Scientist: The target is PTS Gat IIA from Lactobacillus: MKNRILVSEAKNETLNSYQDAIKVTGQQFINEKMILPQYVDACIDREKEYPTGLELKNDMGIAIPHGNQKFVKESGISFLRLSQPVNFGLMSDATKQVSCKFVFNLALFEGEQQLNMLRQLMGLFRDEKFIDFISKSDLNSIQKFLTQKLVF

The starting minibinder is: MSIIEKEIKKAAKKGDLEEAIDLFLKYMDEFLKKIKENDEDSEEIYEEADKDFKSFIKLYIEYKKNQ

The predicted pose of the binder on its target:
């Protein structure tokens, strides 16, 4: 069974844009053959029109870009931690931006799965202990935690 | 009831997945803002929001079966 949680980090590199962050997270899906070639561009096009940046407590930003389900072959989440944050449009007001340190690219095949995953992520994002955990922990620990905690 | 909550219920009745996802995301943003502003009530606010999301998901599934 393929790993549904993929993890990456931009530790010593600066990504220049939210498009770069979507490409990095999308490449993880490509490496695992979980998406069709059109997913990444569709995800970027959607983010431009309907941005997914969320502002949490303590001015922490998270983005949850997602592409069209028709380009998804196998459901998964591609997590990216950034040492230098990248601006995403703010979900509630696309004319504003939020500085995002974390990106959760959601490639979800089934509609009920997408809605239920968003509900689960709501529970994690409100929890300051979770945010502290993904800020400080190694990628393998984060992958194991998300794999055990999230139900697809 | 907020405008977003009313729209979520409307989208669920229509069975339009992409509209439902967009509204879920708007509601999640509203919920996270409410948590930021009401830290001492955060667990109660989360429990209410979680219940509402569960209800929305059930409605969406029911309407999709009818299409």
């Amino acid at each position: 069974m393929k790993n549904r949680i993929l993890v990456s980090e931009a530790k010593n590199e600066t990504l220049n844009s939210y498009q770069d962050a979507i490409k990095v997270t999308g490449q993880q899906f490509i490496n695992e053959k979980m998406i069709l070639p059109q997913y990444v561009d569709a995800c970027i096009d959607r983010e431009k029109e309907y941005p997914t940046g969320l502002e949490l407590k303590n001015d922490m930003g998270i983005a949850i870009p997602h592409g069209n389900q028709k380009f998804v072959k196998e459901s998964g989440i591609s997590f990216l931690r950034l040492s230098q944050p990248v601006n995403f449009g703010l979900m509630s007001d696309a004319t504003k931006q939020v500085s995002c340190k974390f990106v959760f690219n959601l490639a979800l095949f089934e509609g009920e799965q997408q809605l239920n995953m968003l509900r689960q992520l709501m529970g994690l994002f409100r929890d300051e202990k979770f945010i502290d955990f993904i800020s400080k922990s190694d990628l393998n620990s984060i992958q194991k935690f998300l794999t055990q905690k999230l139900v697809f | 009831m907020s405008i977003i909550e009313k729209e979520i219920k409307k989208a669920a009745k229509k069975g339009d997945l992409e509209e439902a996802i967009d509204l879920f995301l708007k509601y999640m943003d509203e919920f996270l803002k409410k948590i930021k502003e009401n830290d001492e009530d955060s667990e109660e606010i989360y429990e209410e929001a979680d219940k509402d999301f569960k209800s929305f998901i059930k409605l969406y599934i029911e309407y999709k079966k009818n299409q």

Colleague: All structures and binding changes here come from a computational model assessing predicted interfaces, not from measurement.

Scientist: What does D22I do?

Colleague: The predicted effect is strongly positive. In the binder's second helix, Asp22 forms a salt bridge with the target's Arg46, whereas Ile22 rests against the target's Tyr50. Covering that aromatic ring may be worth more than the charge pair, especially as the binder's Glu18 also pairs with Arg46. This mutant becomes the baseline.

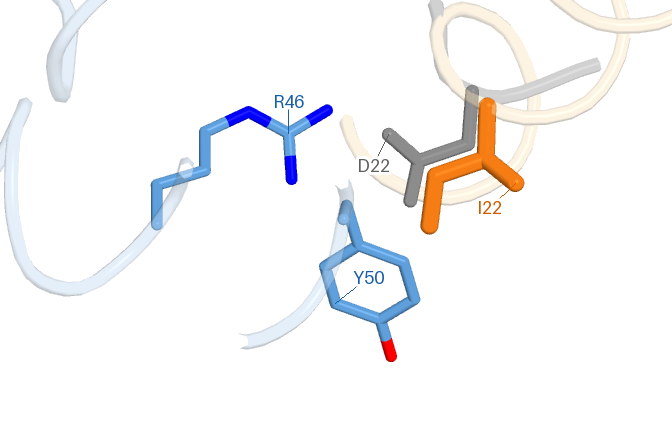
D22I beside the target's Arg46 and Tyr50, with the old side chain gray, the new one orange and target residues blue. In every panel, a dashed line is a polar contact in that particular model; the text goes by what most predictions agree on, which may be fewer bonds.

Scientist: And I35Q, further along that helix?

Colleague: The predicted effect is about neutral. Ile35 only grazes the target's Lys57. Gln35 lies against the target's Arg126 and hydrogen-bonds to it, and the binder's Ser42 gains a backbone hydrogen bond there too. Such bonds may only repay the cost of displacing water. The baseline stays.

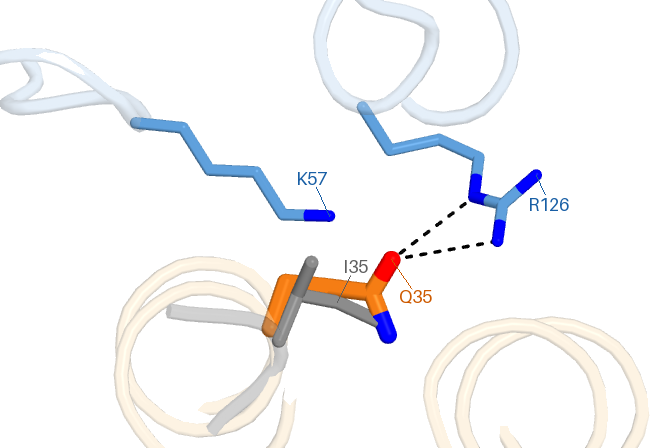
I35Q with the target's Lys57 and Arg126.

Scientist: How does I22V+Y46S fare?

Colleague: It is expected to hurt badly. Val22 loses the target's Tyr50 and only brushes its Arg46. In the binder's third helix, Tyr46 covers the target's Met122, Gly123 and Arg126, while Ser46 reaches only Arg126, with a hydrogen bond. The binder's Glu43 also loses its salt bridge to Arg126. Both changes shrink a side chain, and either could be responsible.

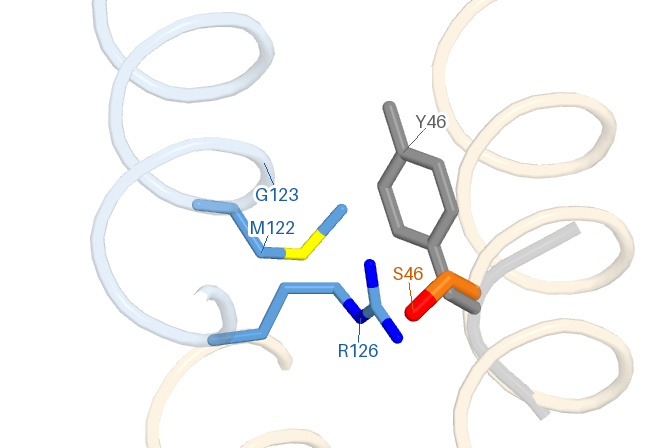
Y46S with the target's Met122, Gly123 and Arg126.

Scientist: What about Y46L alone?

Colleague: The predicted effect is strongly negative, and the model cannot place this mutant reliably. Leucine is hydrophobic, but it probably cannot reproduce the way tyrosine's flat ring spans the target's Met122 and Arg126 over Gly123, which has no side chain to fill the space.

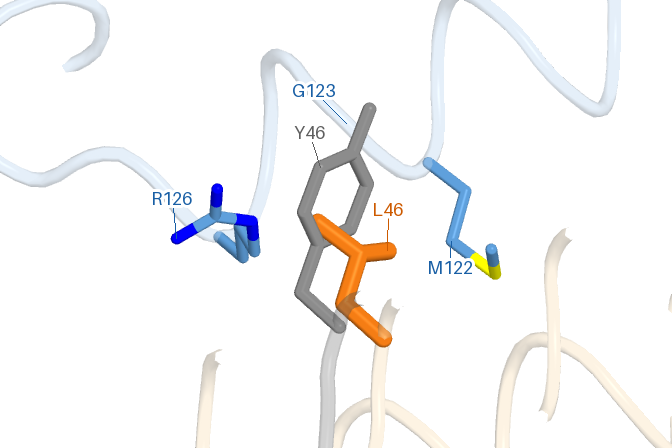
Y46L with the target's Met122, Gly123 and Arg126.

Scientist: What happens with A49V, a helical turn away?

Colleague: That is expected to hurt. Alanine and valine both touch the target's Met122, and the binder's Phe24 even gains contact with the target's Arg119, so the contacts don't explain the decline. The branched side chain may crowd the site, and valine suits helices less well than alanine.

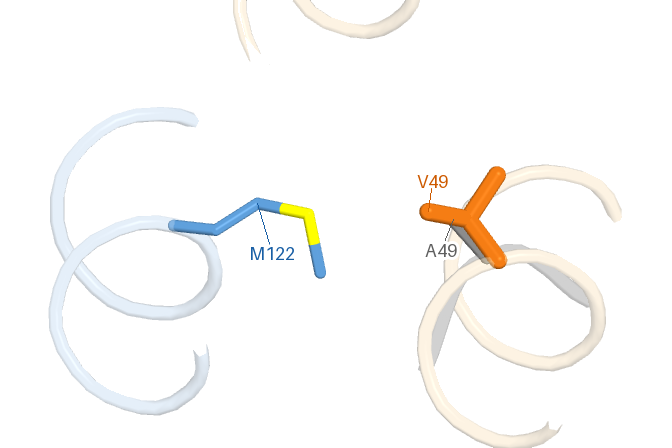
A49V with the target's Met122.

Scientist: And I22E+F31G?

Colleague: Here the predicted effect is very negative, with no dependable bound structure. The changes put a charge where Ile22 meets the target's Tyr50 and remove the ring that Phe31 lays against the target's Met122 and Arg126. Glycine can also loosen a helix. Their contributions can't be separated.

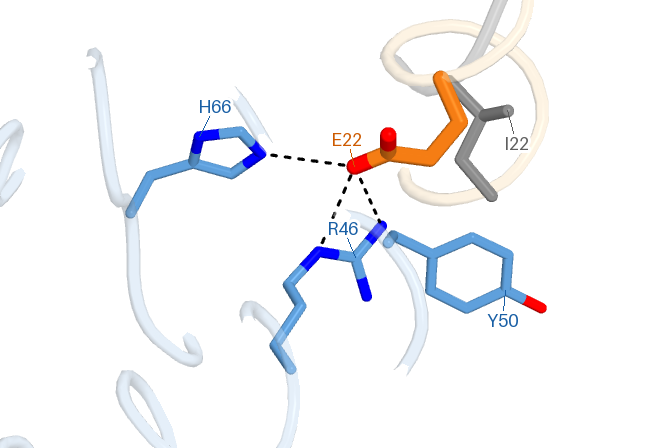
I22E with the target's Arg46, Tyr50 and His66.

Scientist: How does A49W compare with the baseline?

Colleague: It is expected to hurt a great deal. Trp49 keeps alanine's contact with the target's Met122 and adds Arg119, but its neighbours shift. The binder's Phe53 loses Met122, and its Leu32 trades the target's Phe125 and Arg126 for Met122. Together with valine, this suggests there is little spare room at position 49.

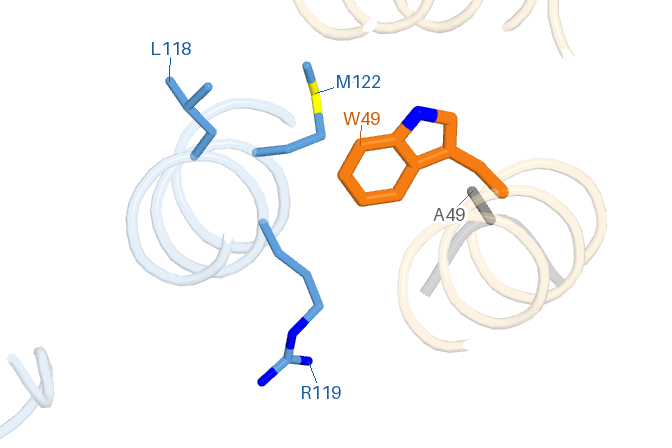
A49W with the target's Leu118, Arg119 and Met122.

Scientist: What comes of I22T+L25F+E43R?

Colleague: A large negative effect is predicted, and the binding arrangement becomes uncertain. Threonine offers the target's Tyr50 less nonpolar surface. Phenylalanine must fit where Leu25 nestles among the target's Ile64, Met91 and Leu118. Arg43 replaces the acidic partner of the target's Arg126 with a like charge. Any of these could contribute.

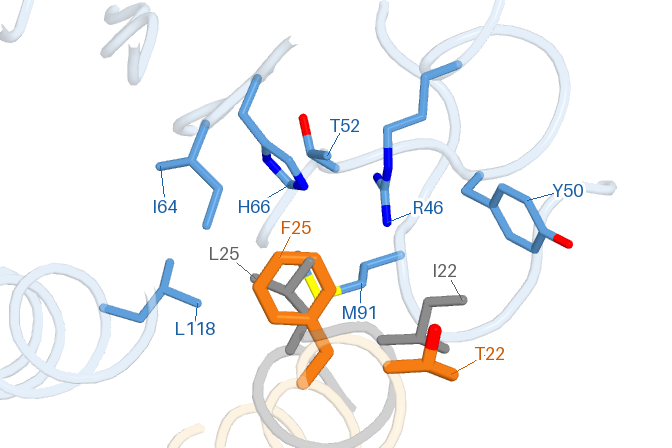
L25F and I22T with target residues including Tyr50, Ile64, Met91 and Leu118.

Scientist: And E18T, early in the second helix?

Colleague: The predicted effect is negative. Glu18 makes a salt bridge with the target's Arg46, which the short, neutral threonine hardly reaches. With Asp22 already gone from the baseline, the remaining acid is probably valuable to that arginine.

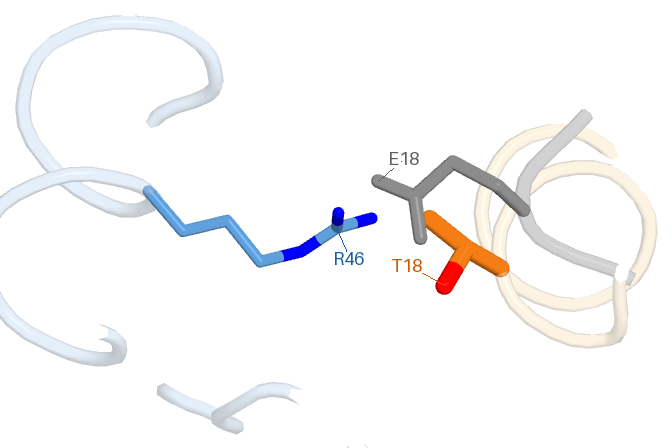
E18T with the target's Arg46.

Scientist: What does L32R+I57R+Y60L give?

Colleague: It is expected to hurt severely, and no trustworthy complex emerges. In the baseline, Leu32 sits among the target's Leu54, Leu56, Phe125 and Arg126. Ile57 touches the target's Leu115, Asn116 and Arg119, and Tyr60 also covers Leu115. Both new arginines would bring positive charge near target arginines, and Leu60 gives up a ring, but this mutant can't apportion the blame.

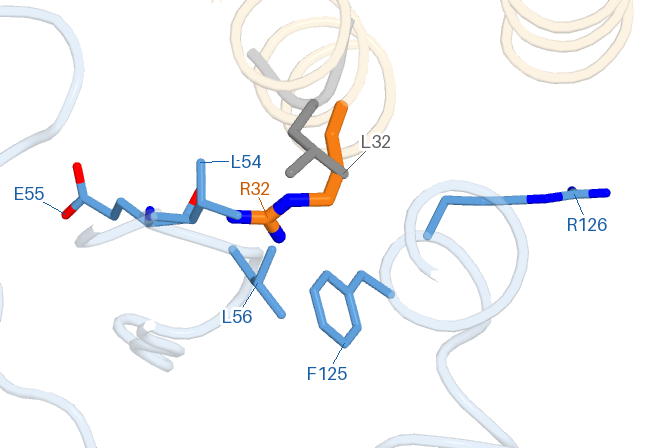
L32R laid onto the baseline's pose, with the target's Leu54, Glu55, Leu56, Phe125 and Arg126.

Scientist: How about Y46T?

Colleague: The predicted effect is strongly negative, leaving the binder's placement in doubt. Threonine keeps a hydroxyl but lacks the ring that covers the target's Met122, Gly123 and Arg126. Since leucine also falls short, tyrosine's size and shape seem to matter more than polarity or greasiness alone.

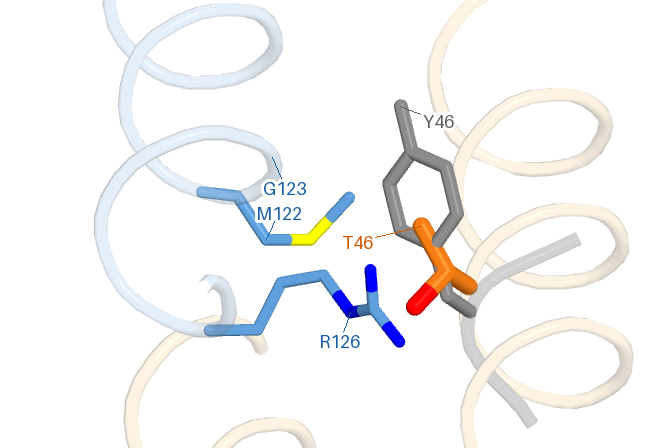
Y46T with the target's Met122, Gly123 and Arg126.

Scientist: And L32R by itself?

Colleague: On its own it is expected to hurt greatly, again without a reliable structure. The pocket formed by the target's Leu54, Leu56 and Phe125 suits leucine, whereas arginine would presumably bury a charge there beside Arg126. This change could account for the earlier triple mutant's decline, though that doesn't clear its companions.

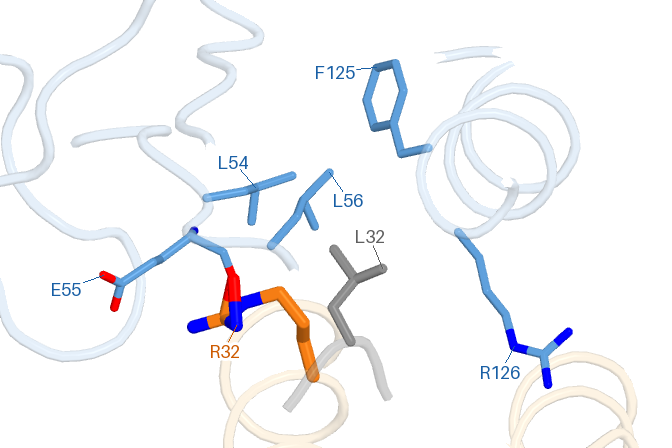
L32R with the target's Leu54, Glu55, Leu56, Phe125 and Arg126.

Scientist: Where does L17I+E18V+F24K land?

Colleague: Its predicted effect is very negative, and the model settles on no convincing arrangement. Ile17 reshapes the side chain that meets the target's Gly111, Val18 cannot form the salt bridge with the target's Arg46, and Lys24 puts a charge where Phe24 touches the target's Leu115. Losing the acid fits the E18T result, but no change is isolated here.

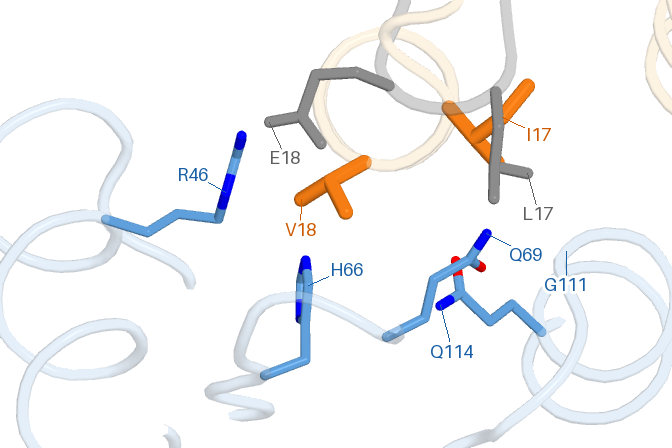
L17I and E18V with target residues including Arg46, Gln69 and Gly111.

Scientist: What about K36Q+E43K?

Colleague: The pair is expected to hurt a lot, and its bound position is unclear. Lys36 pairs with the target's Glu55 and lies along its Leu56 and Lys57, and glutamine removes that charge pairing. Lys43 would face the target's Arg126 with a like charge. Both mutants that make position 43 positive do poorly, though each carries other changes.

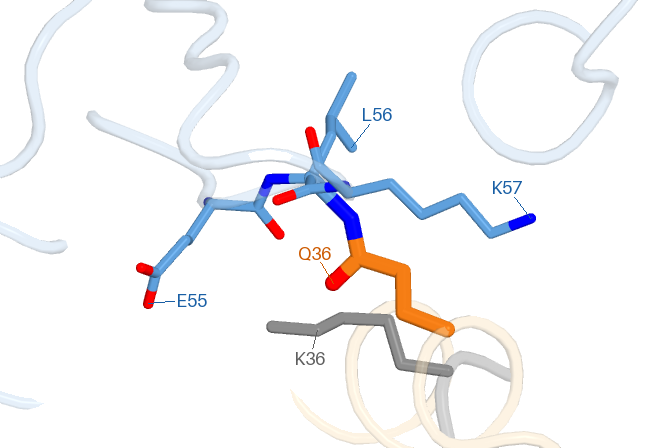
K36Q with the target's Glu55, Leu56 and Lys57.

Scientist: And K54W, in the third helix?

Colleague: The predicted effect is sharply negative, with no credible placement. Lys54 lies against the target's Arg119 despite their like charges, so removing the charge might look attractive. The contacts don't explain the result, although a rigid indole may fit poorly where a flexible lysine can bend away.

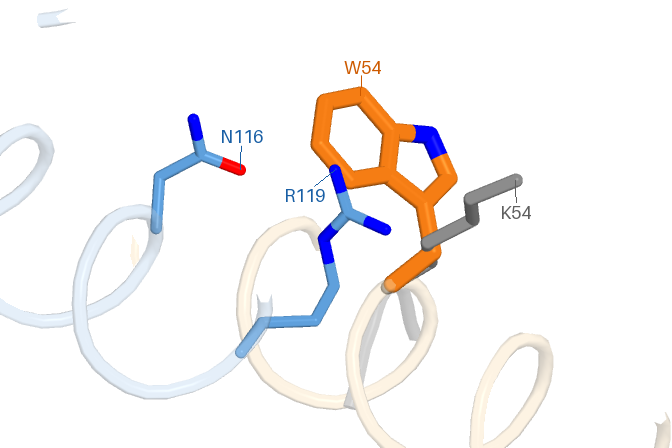
K54W laid onto the baseline's pose, with the target's Asn116 and Arg119.

Scientist: What does F31Y+K36F+I61V do?

Colleague: It is expected to help greatly. Phe36 gives up lysine's salt bridge with the target's Glu55, keeps Leu56 and Lys57, and reaches Arg126. Tyr31 only skims the target's Met122, where Phe31 lay against both Met122 and Arg126. Val61 touches the target's Glu112 as isoleucine did.

Nearby, the binder's Ile35 gains the target's Arg126, its Leu32 shifts from the target's Leu54 to Met122, and its Asp29 loses a hydrogen bond to the target's Ser92. Better nonpolar cover around Arg126 is a plausible reason for the gain, but no single change can take the credit. All three enter the baseline.

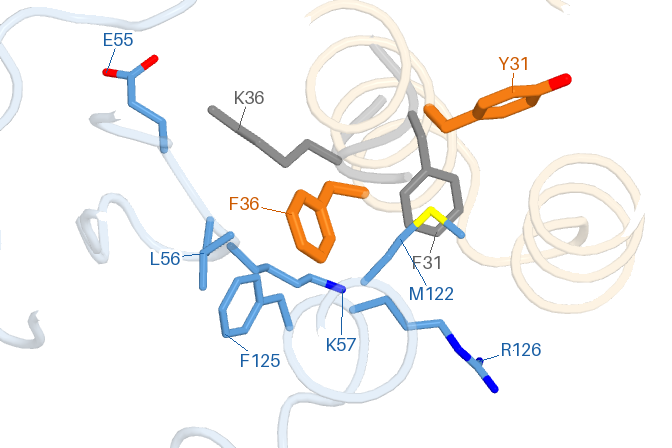
K36F and F31Y with target residues including Glu55, Leu56, Lys57, Met122 and Arg126.

Scientist: And I21M+F56L?

Colleague: The predicted effect is positive. Met21 keeps isoleucine's contacts with the target's His66 and Gln114 and extends to Leu118. Leu56 on the binder has no consistent target contact, whereas Phe56 touched the target's Leu115. The binder's Leu17 gains the target's Gln69, and its Glu18 adds hydrogen bonds with the target's Arg46 and Asn68, while its Phe24 loses the target's Leu118 and Arg119. Flexible methionine may let this end seat better, but the two changes aren't tested apart. Both are kept.

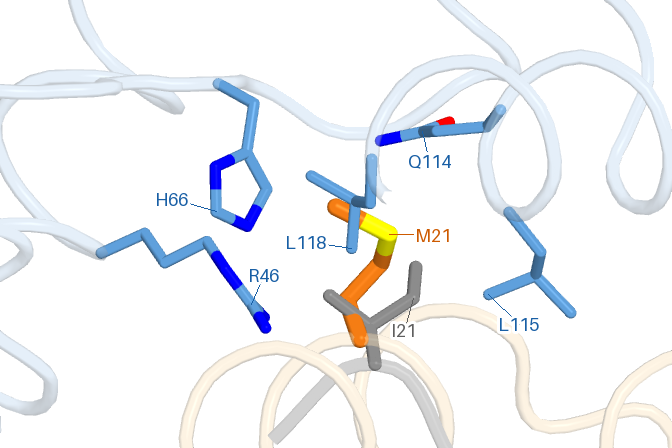
I21M with target residues including His66, Gln114 and Leu118.

Scientist: Which design is best overall?

Colleague: That last mutant, which carries I21M+D22I+F31Y+K36F+F56L+I61V. Its interface is modelled with confidence, and its predicted binding is far better than the starting design's.

Its sequence is: MSIIEKEIKKAAKKGDLEEAMILFLKYMDEYLKKIFENDEDSEEIYEEADKDFKSLIKLYVEYKKNQ

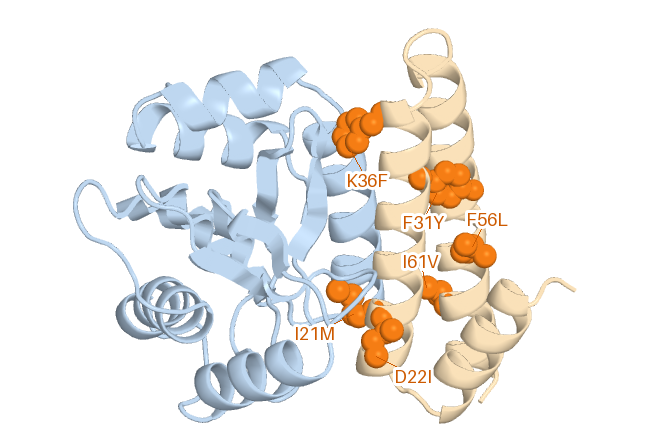
The final complex, with the target pale blue, the binder pale orange and the side chains that differ from the start as orange spheres.

Scientist: So what does this target want from a binder?

Colleague: The predictions favor a largely nonpolar face, built from the binder's second and third helices, against the target's helix bearing Leu115, Leu118, Met122 and Phe125. The clearest preferences on the binder are isoleucine at 22 against the target's Tyr50, leucine at 32 in the pocket by Phe125, tyrosine at 46 over Gly123, and a small alanine at 49 beside Met122. The binder's Phe24, Leu25, Met28, Phe53, Ile57 and Tyr60 complete that face, though none is tested alone. Met21 and Phe36 look useful, but only as parts of combinations.

Around this core, the predictions favor acids facing the target's arginines. The binder's Glu18 with Arg46 has direct support, Glu43 with Arg126 has support only from combined changes, and Asp50 with Arg119 is present but untested. Salt bridges are not all essential, since those at binder positions 22 and 36 disappear in improved mutants.

The predictions argue against a positive charge at binder position 32 and probably 43, smaller side chains at 46, larger ones at 49, and tryptophan in place of Lys54. Extra contacts alone, as with Gln35 or Trp49, are no promise of better predicted binding.